User: The target is a bacterial zinc ribbon domain-containing protein.

Target sequence: MLKIPGFGNTQPLAGITATSRLMTDELKKYLLEQCRQWMLPEEIRALSRGGLTEHGEKTTREIAEKEKKETLTDFKIERMYGFNDPKTNELVNLGHEKMLSTIAQRLLERQGDSIVNKCTKCNKLTRTPNAKQCRHCGHDWH

Starting minibinder: SEELFEKILSLARNNLEAYRELVDELAAENGLSESEKLGAKASIDDGEDDEKEYAARVLLHQVEKNAQ

Backbone model:
């Protein structure tokens, strides 16, 4: 029984749900746009498929057929988009908004606050994980 | 349109920072959705040359579709 983590109070799958409700839109955007180097392959594939419409694989193949150049092999398309990967499909099938929240939360859970770069003076998020100057107050910290 | 494709592909192969900036510009100019923008940035991440060419074709298609 989950009481050691969830008896009468289910150990959060991770507090993930609660934490994702508390994640600011600014932090979520930062994680999704600037922290891809720390994403798992299935997370990157799920984001890639988010750019495809509701007909994901069909739309991608339609683009491939319209181009006169040789298209990618099915193996490379699978590597890029994961149409037959259960882990990628699990993320995509959450729906776009929940998929993004889940990926952002998993990033934060795996890496911790170390990837969240904030100005040491005003404590606001920087533009990128490697920024050495605050775009809000101008503080510089090489 | 072929000029745009060559610009996209050149950046995808040679300068990922500039590629990501170009995606942001194209999204703003052509009304790409957040999904399309994030997807274009993710799909180029660590591809080989032919995968980058394919991703550039997808991005060009999205830009041209939204311009209609």
């Amino acid at each position: 029984m989950l009481k050691i983590p969830g008896f009468g109070n289910t150990q959060p799958l991770a507090g993930i749900t609660a934490t994702s409700r508390l994640m600011t839109d600014e932090l979520k955007k930062y994680l999704l746009e600037q922290c891809r180097q720390w994403m798992l392959p299935e997370e990157i594939r799920a984001l890639s498929r988010g750019g495809l419409t509701e007909h994901g694989e069909k739309t991608t193949r339609e683009i491939a057929e319209k181009e006169k150049k040789e298209t990618l092999t099915d193996f490379k398309i699978e590597r890029m988009y994961g149409f037959n990967d259960p882990k990628t499909n699990e993320l995509v099938n959450l729906g776009h908004e929940k998929m993004l929240s889940t990926i952002a939360q998993r990033l934060l859970e795996r890496q911790g606050d170390s990837i969240v770069n904030k100005c040491t003076k005003c404590n606001k998020l920087t533009r990128t994980p490697n920024a050495k100057q605050c775009r809000h107050c101008g503080h510089d910290w090489h | 349109s072929e000029e745009l494709f060559e610009k996209i592909l050149s950046l995808a192969r040679n300068n990922l920072e500039a590629y990501r900036e170009l995606v942001d510009e194209l999204a703003a100019e052509n009304g790409l959705s957040e999904s399309e923008k994030l997807g274009a940035k993710a799909s180029i991440d660590d591809g080989e040359d032919d995968e980058k060419e394919y991703a550039a074709r997808v991005l060009l298609h999205q830009v041209e579709k939204n311009a209609q």

All structures and binding changes here are computed predictions, not measurements. How does Tyr54Leu in the binder fare?

Advisor: It scores far above the start and becomes the best design so far. In helix 4, leucine gives up tyrosine's contacts with target Thr60 and Tyr81, keeps Ala64, Leu72 and Met80, and adds Ile63. A compact nonpolar side chain probably fits this hydrophobic patch well enough to outweigh losing the hydrogen bond to Thr60's backbone.

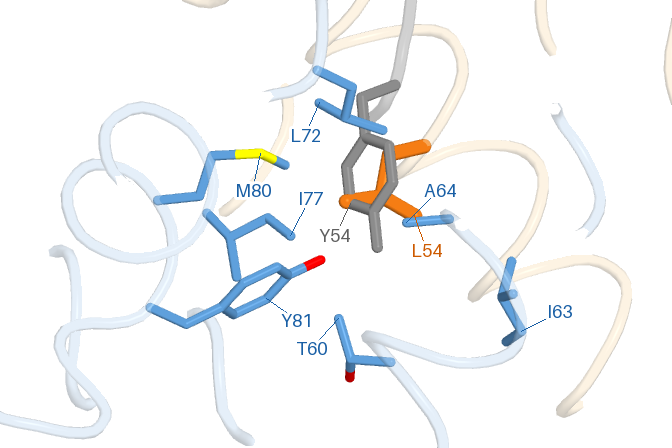
Tyr54Leu near target Ile63, Ala64, Leu72 and Met80, with the old side chain gray, the new one orange and target residues blue. Here and below, any dashes link polar atoms that lie close in one sampled model; the text counts only contacts that most of the models share.

User: With Leu54 in place, what about Glu51Ser?

Advisor: It scores level with the best design so far and is not kept. In helix 4, glutamate meets target Lys76 and Met80 and forms a salt bridge with Arg79; serine only grazes the first two. A new contact between binder Ser43 and target Met80 may compensate.

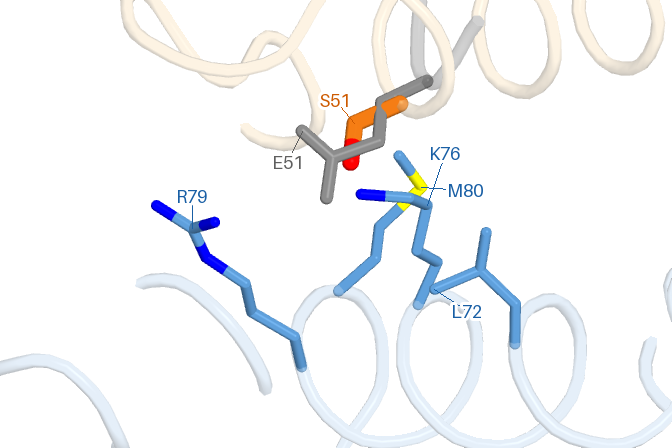
Glu51Ser beside target Lys76, Arg79 and Met80.

User: And Arg57Val?

Advisor: This candidate scores below the best design so far. Valine in helix 4 still rests against target Ile63 and Glu67 but cannot form arginine's salt bridge with Glu67. Binder Glu48 also loses its salt bridges, so weaker charge pairing is a likely cause.

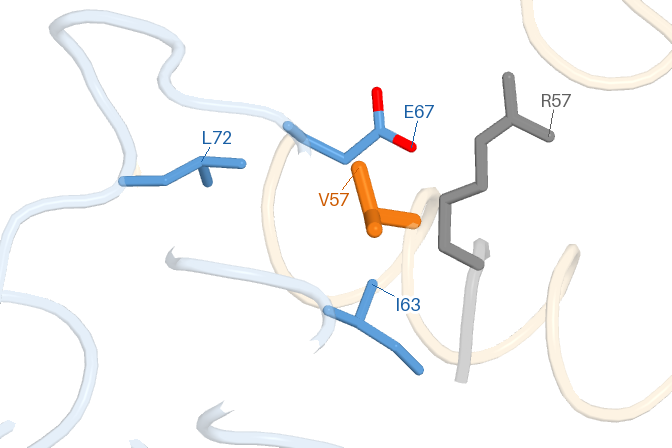
Arg57Val with target Ile63, Glu67 and Leu72.

User: What do Asp50Gln and Glu51Trp do together?

Advisor: The pair scores far below the best design so far. Both helix 4 positions still touch the target, but Asp50's salt bridge to target Lys76 and hydrogen bond to Thr71 disappear, as does Glu51's bridge to target Arg79. Lost negative charge or tryptophan's bulk could be responsible; neither mutation is tested alone.

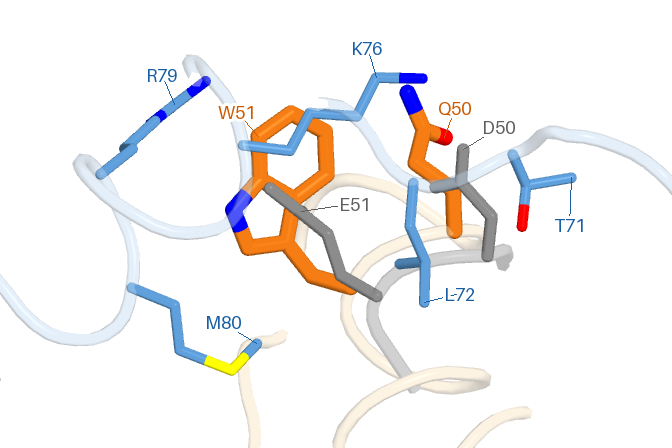
Asp50Gln and Glu51Trp near target Thr71, Lys76, Arg79 and Met80.

User: How about Glu48Asp?

Advisor: The score is about the same, and Glu48 stays. The shorter acid in this binder loop keeps the salt bridge to target Lys76 but loses Arg79. New bridges, from binder Lys37 to target Glu33 and binder Asp50 to target Lys69, may offset that.

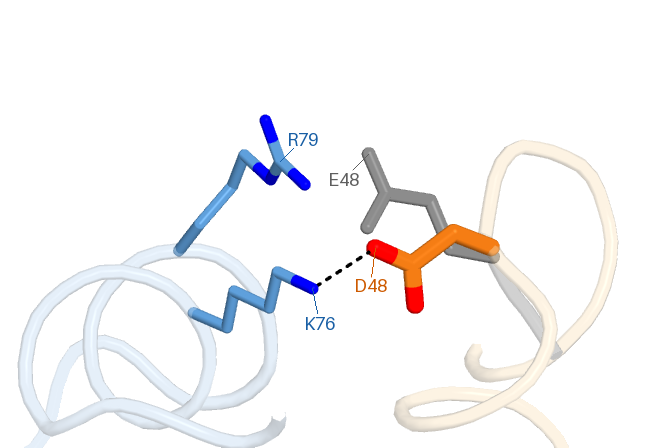
Glu48Asp beside target Lys76 and Arg79.

User: What happens with Glu36Phe?

Advisor: It roughly ties with the best design so far and is left out. Glutamate in helix 3 lies against target Gly51, while phenylalanine only brushes Gly50 and Gly51. The ring apparently finds little to hold on this loop.

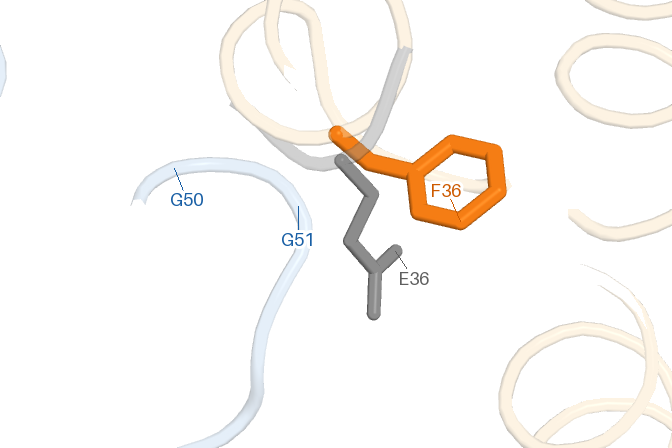
Glu36Phe near target Gly50 and Gly51.

User: And Gly39Gln?

Advisor: That scores below the best design so far. Glycine in helix 3 lightly touches target Leu47, Ser48 and Gly50. Glutamine adds hydrogen bonds to target Thr60 and the Ser48 backbone, but binder Ser35 and Glu36 lose their respective contacts with target Gly50 and Gly51. The side chain may wedge helix and loop apart.

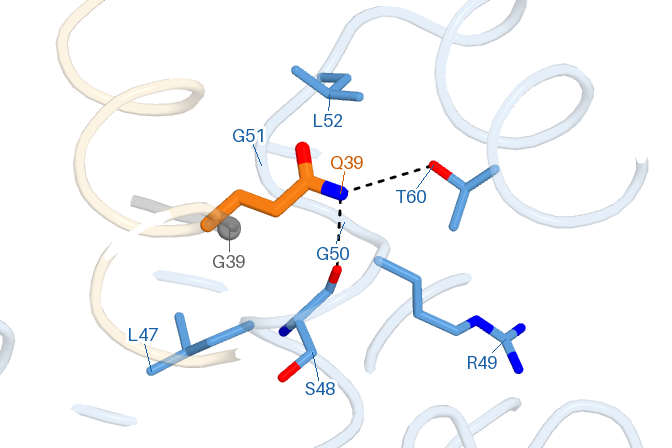
Gly39Gln with target Ser48, Gly50, Gly51 and Thr60.

User: What about Gly39Glu?

Advisor: It scores far below the best design so far. Glutamate presses against target Ser48, Arg49 and Gly50, with the same neighboring losses and without glutamine's hydrogen bonds. Confining a charge probably adds to the cost of crowding.

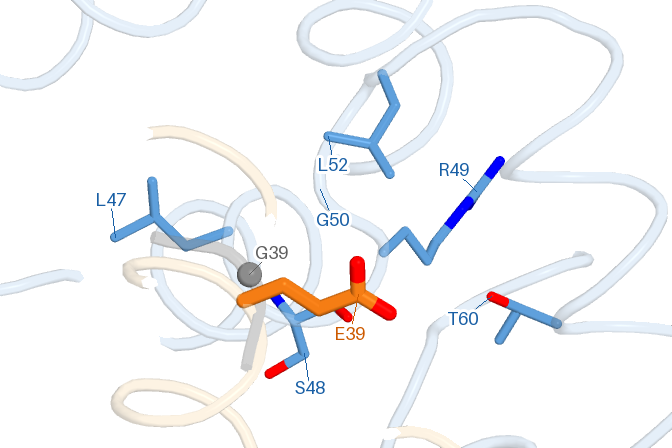
Gly39Glu beside target Ser48, Arg49 and Gly50.

User: And Gly39His?

Advisor: Histidine also scores far below glycine. It reaches target Gly51, Leu52 and Tyr81 and hydrogen-bonds to the Ser48 backbone, but binder Ser43 loses its own bond to that serine, and binder Ser35 again leaves target Gly50. Together, these replacements suggest there is little room here.

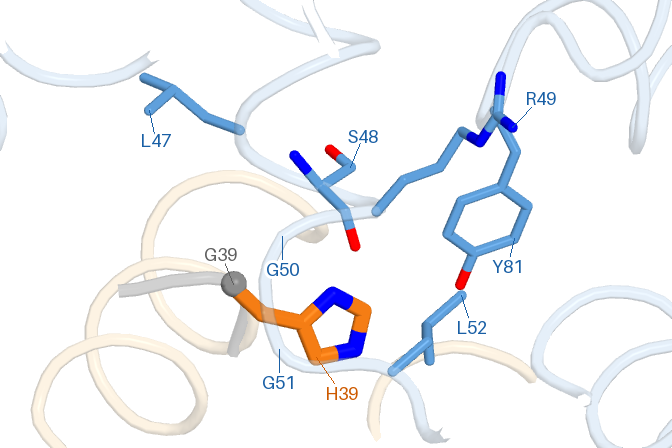
Gly39His among target Ser48, Gly51, Leu52 and Tyr81.

User: How does Glu36Ala with Glu53Arg do?

Advisor: This candidate scores above the best design so far, and both mutations carry forward. Ala36 only skims target Gly50 and Gly51. In helix 4, Glu53 pairs with target Lys69 but sits near the like-charged Glu67, whereas arginine forms a salt bridge with Glu67. Binder Asp50 and Gln62 also gain hydrogen bonds to the target backbone. Turning repulsion into attraction plausibly helps, though neither mutation's effect is isolated.

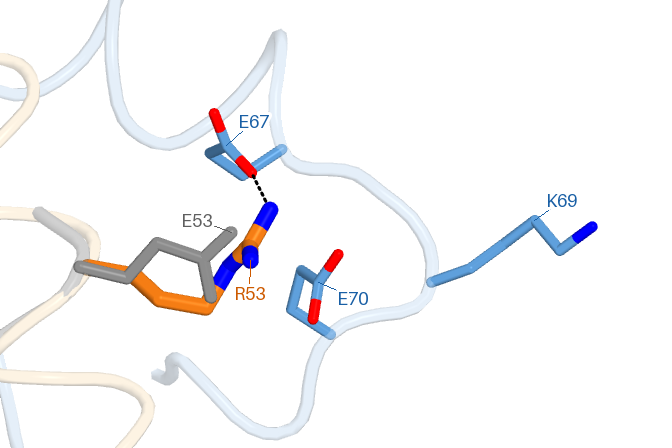
Glu53Arg near target Glu67, Lys69 and Glu70.

User: On that design, what does Ser35Asn do?

Advisor: The score hardly moves, so Ser35 remains. Either residue in helix 3 contacts target Gly50 and His96. Asparagine adds a hydrogen bond to His96, with no evident gain in predicted binding.

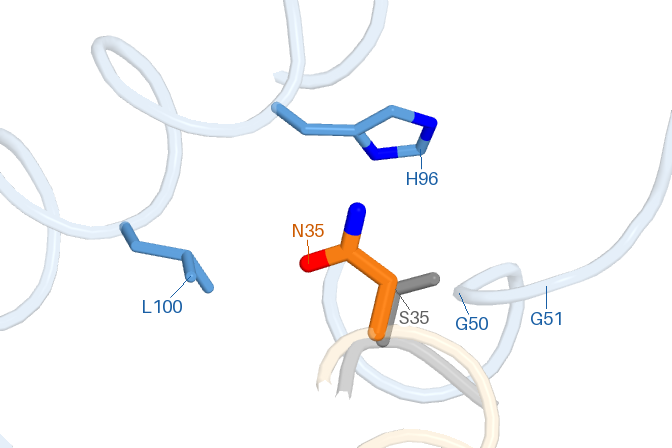
Ser35Asn with target Gly50, His96 and Leu100.

User: How about Gln62Tyr?

Advisor: It scores below the best design so far. Glutamine in helix 4 hydrogen-bonds to the backbone of target Gly50; tyrosine bonds to that of Leu52 instead and leans on Gly51 and Leu52. Binder Glu48 loses its bridge to target Arg79, which may matter, but the local contacts do not explain the drop.

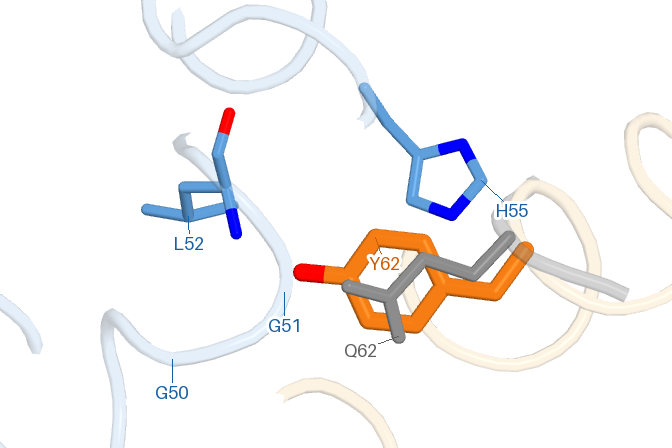
Gln62Tyr beside target Gly50, Gly51 and Leu52.

User: And Ala36Thr?

Advisor: Threonine scores on a par with alanine, which stays. Both make only glancing contact with target Gly50 and Gly51. Although binder Gln62 loses its hydrogen bond to target Gly50, position 36 again looks tolerant.

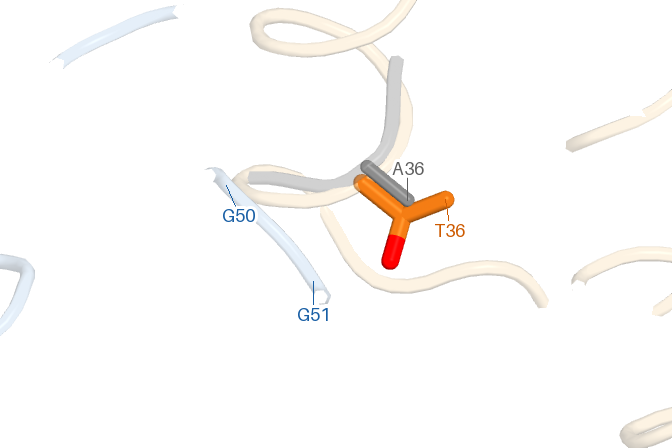
Ala36Thr near target Gly50 and Gly51.

User: What does Arg20Tyr give?

Advisor: It scores above the best design so far and is kept. Arginine in helix 2 has no lasting target contact, whereas tyrosine hydrogen-bonds to target Arg36. Binder Leu38 also gains contact with target Leu47, though binder Ala42, Ser43 and Asp45 lose some contacts. A neutral partner probably suits the positive Arg36 better than another positive charge.

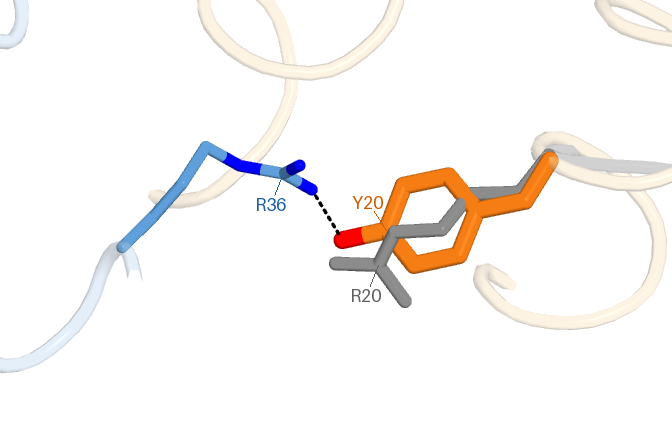
Arg20Tyr beside target Arg36.

User: What about Glu51Asp with Arg57Tyr?

Advisor: Together they score far below the best design so far. Asp51 retains target Arg79 and Met80 but no longer reaches Lys76. Tyr57 trades the salt bridge with target Glu67 for a hydrogen bond, and binder Asp50 loses its bond to the backbone of target Leu72. The lost charge echoes Arg57Val, but either mutation could contribute.

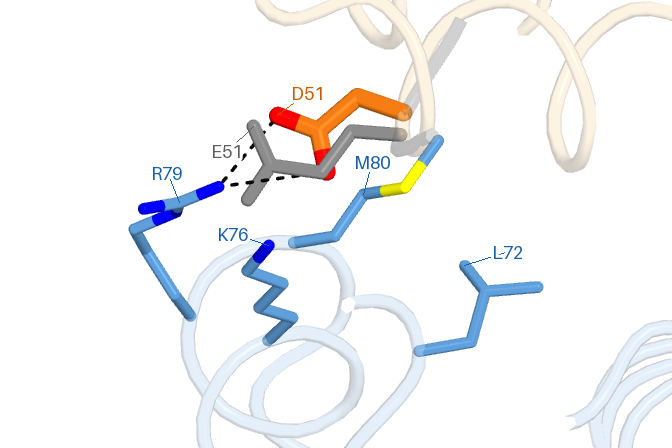
Glu51Asp with target Lys76, Arg79 and Met80.

User: And Ala42Asp?

Advisor: This scores far below the best design so far. Alanine in helix 3 nestles against target Leu47. Aspartate keeps that contact and adds target Ile44, a salt bridge with Arg36 and hydrogen bonds with Ser48. Burying a charge beside hydrophobic residues may cost more than those bonds repay.

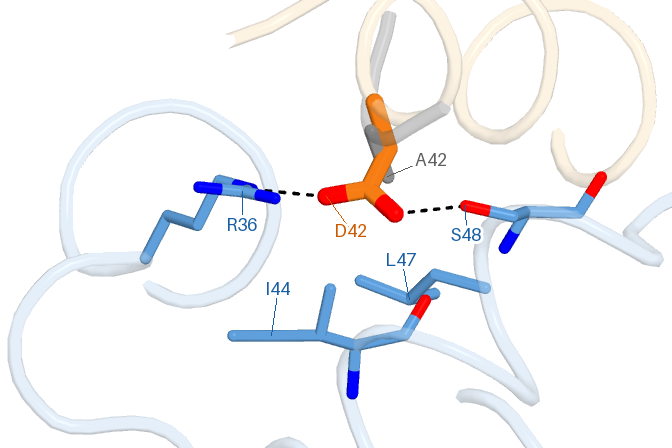
Ala42Asp among target Arg36, Ile44, Leu47 and Ser48.

User: Which candidate is best overall?

Advisor: The one carrying Arg20Tyr, Glu36Ala, Glu53Arg and Tyr54Leu. It scores far above the start, and its interface is confidently predicted.

Final sequence: SEELFEKILSLARNNLEAYYELVDELAAENGLSESAKLGAKASIDDGEDDEKRLAARVLLHQVEKNAQ

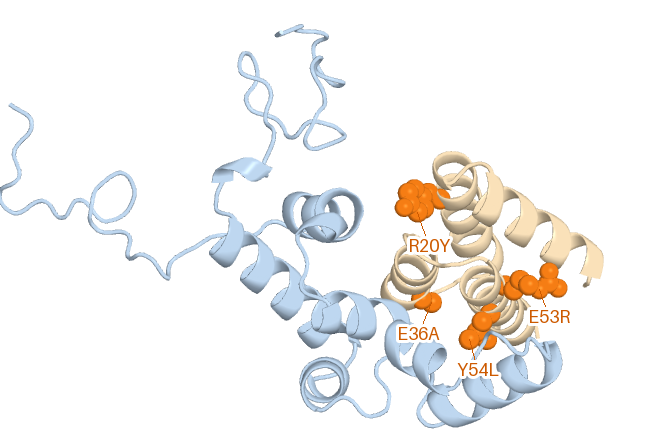
The final complex, with the target pale blue, the binder pale orange and side chains that differ from the start as orange spheres.

User: What does this target want from a binder?

Advisor: The predictions favor compact nonpolar residues bordered by matching charges, mainly on helices 3 and 4. Binder Leu54 fits the target patch of Ile63, Ala64, Leu72 and Met80, while binder Leu38 and Ala42 meet target Leu47. Acids at binder positions 48, 50 and 51 face target Lys76 and Arg79, although 51 also tolerates serine. Arginines at binder 53 and 57 pair with target Glu67, and tyrosine at binder 20 suits target Arg36. Binder positions 35 and 36 accept the alternatives tried.

On the binder, the predictions disfavor larger side chains in place of Gly39, aspartate at 42, tyrosine at 54 or 62, and losing Arg57. Extra contacts alone are a poor guide where space appears tight.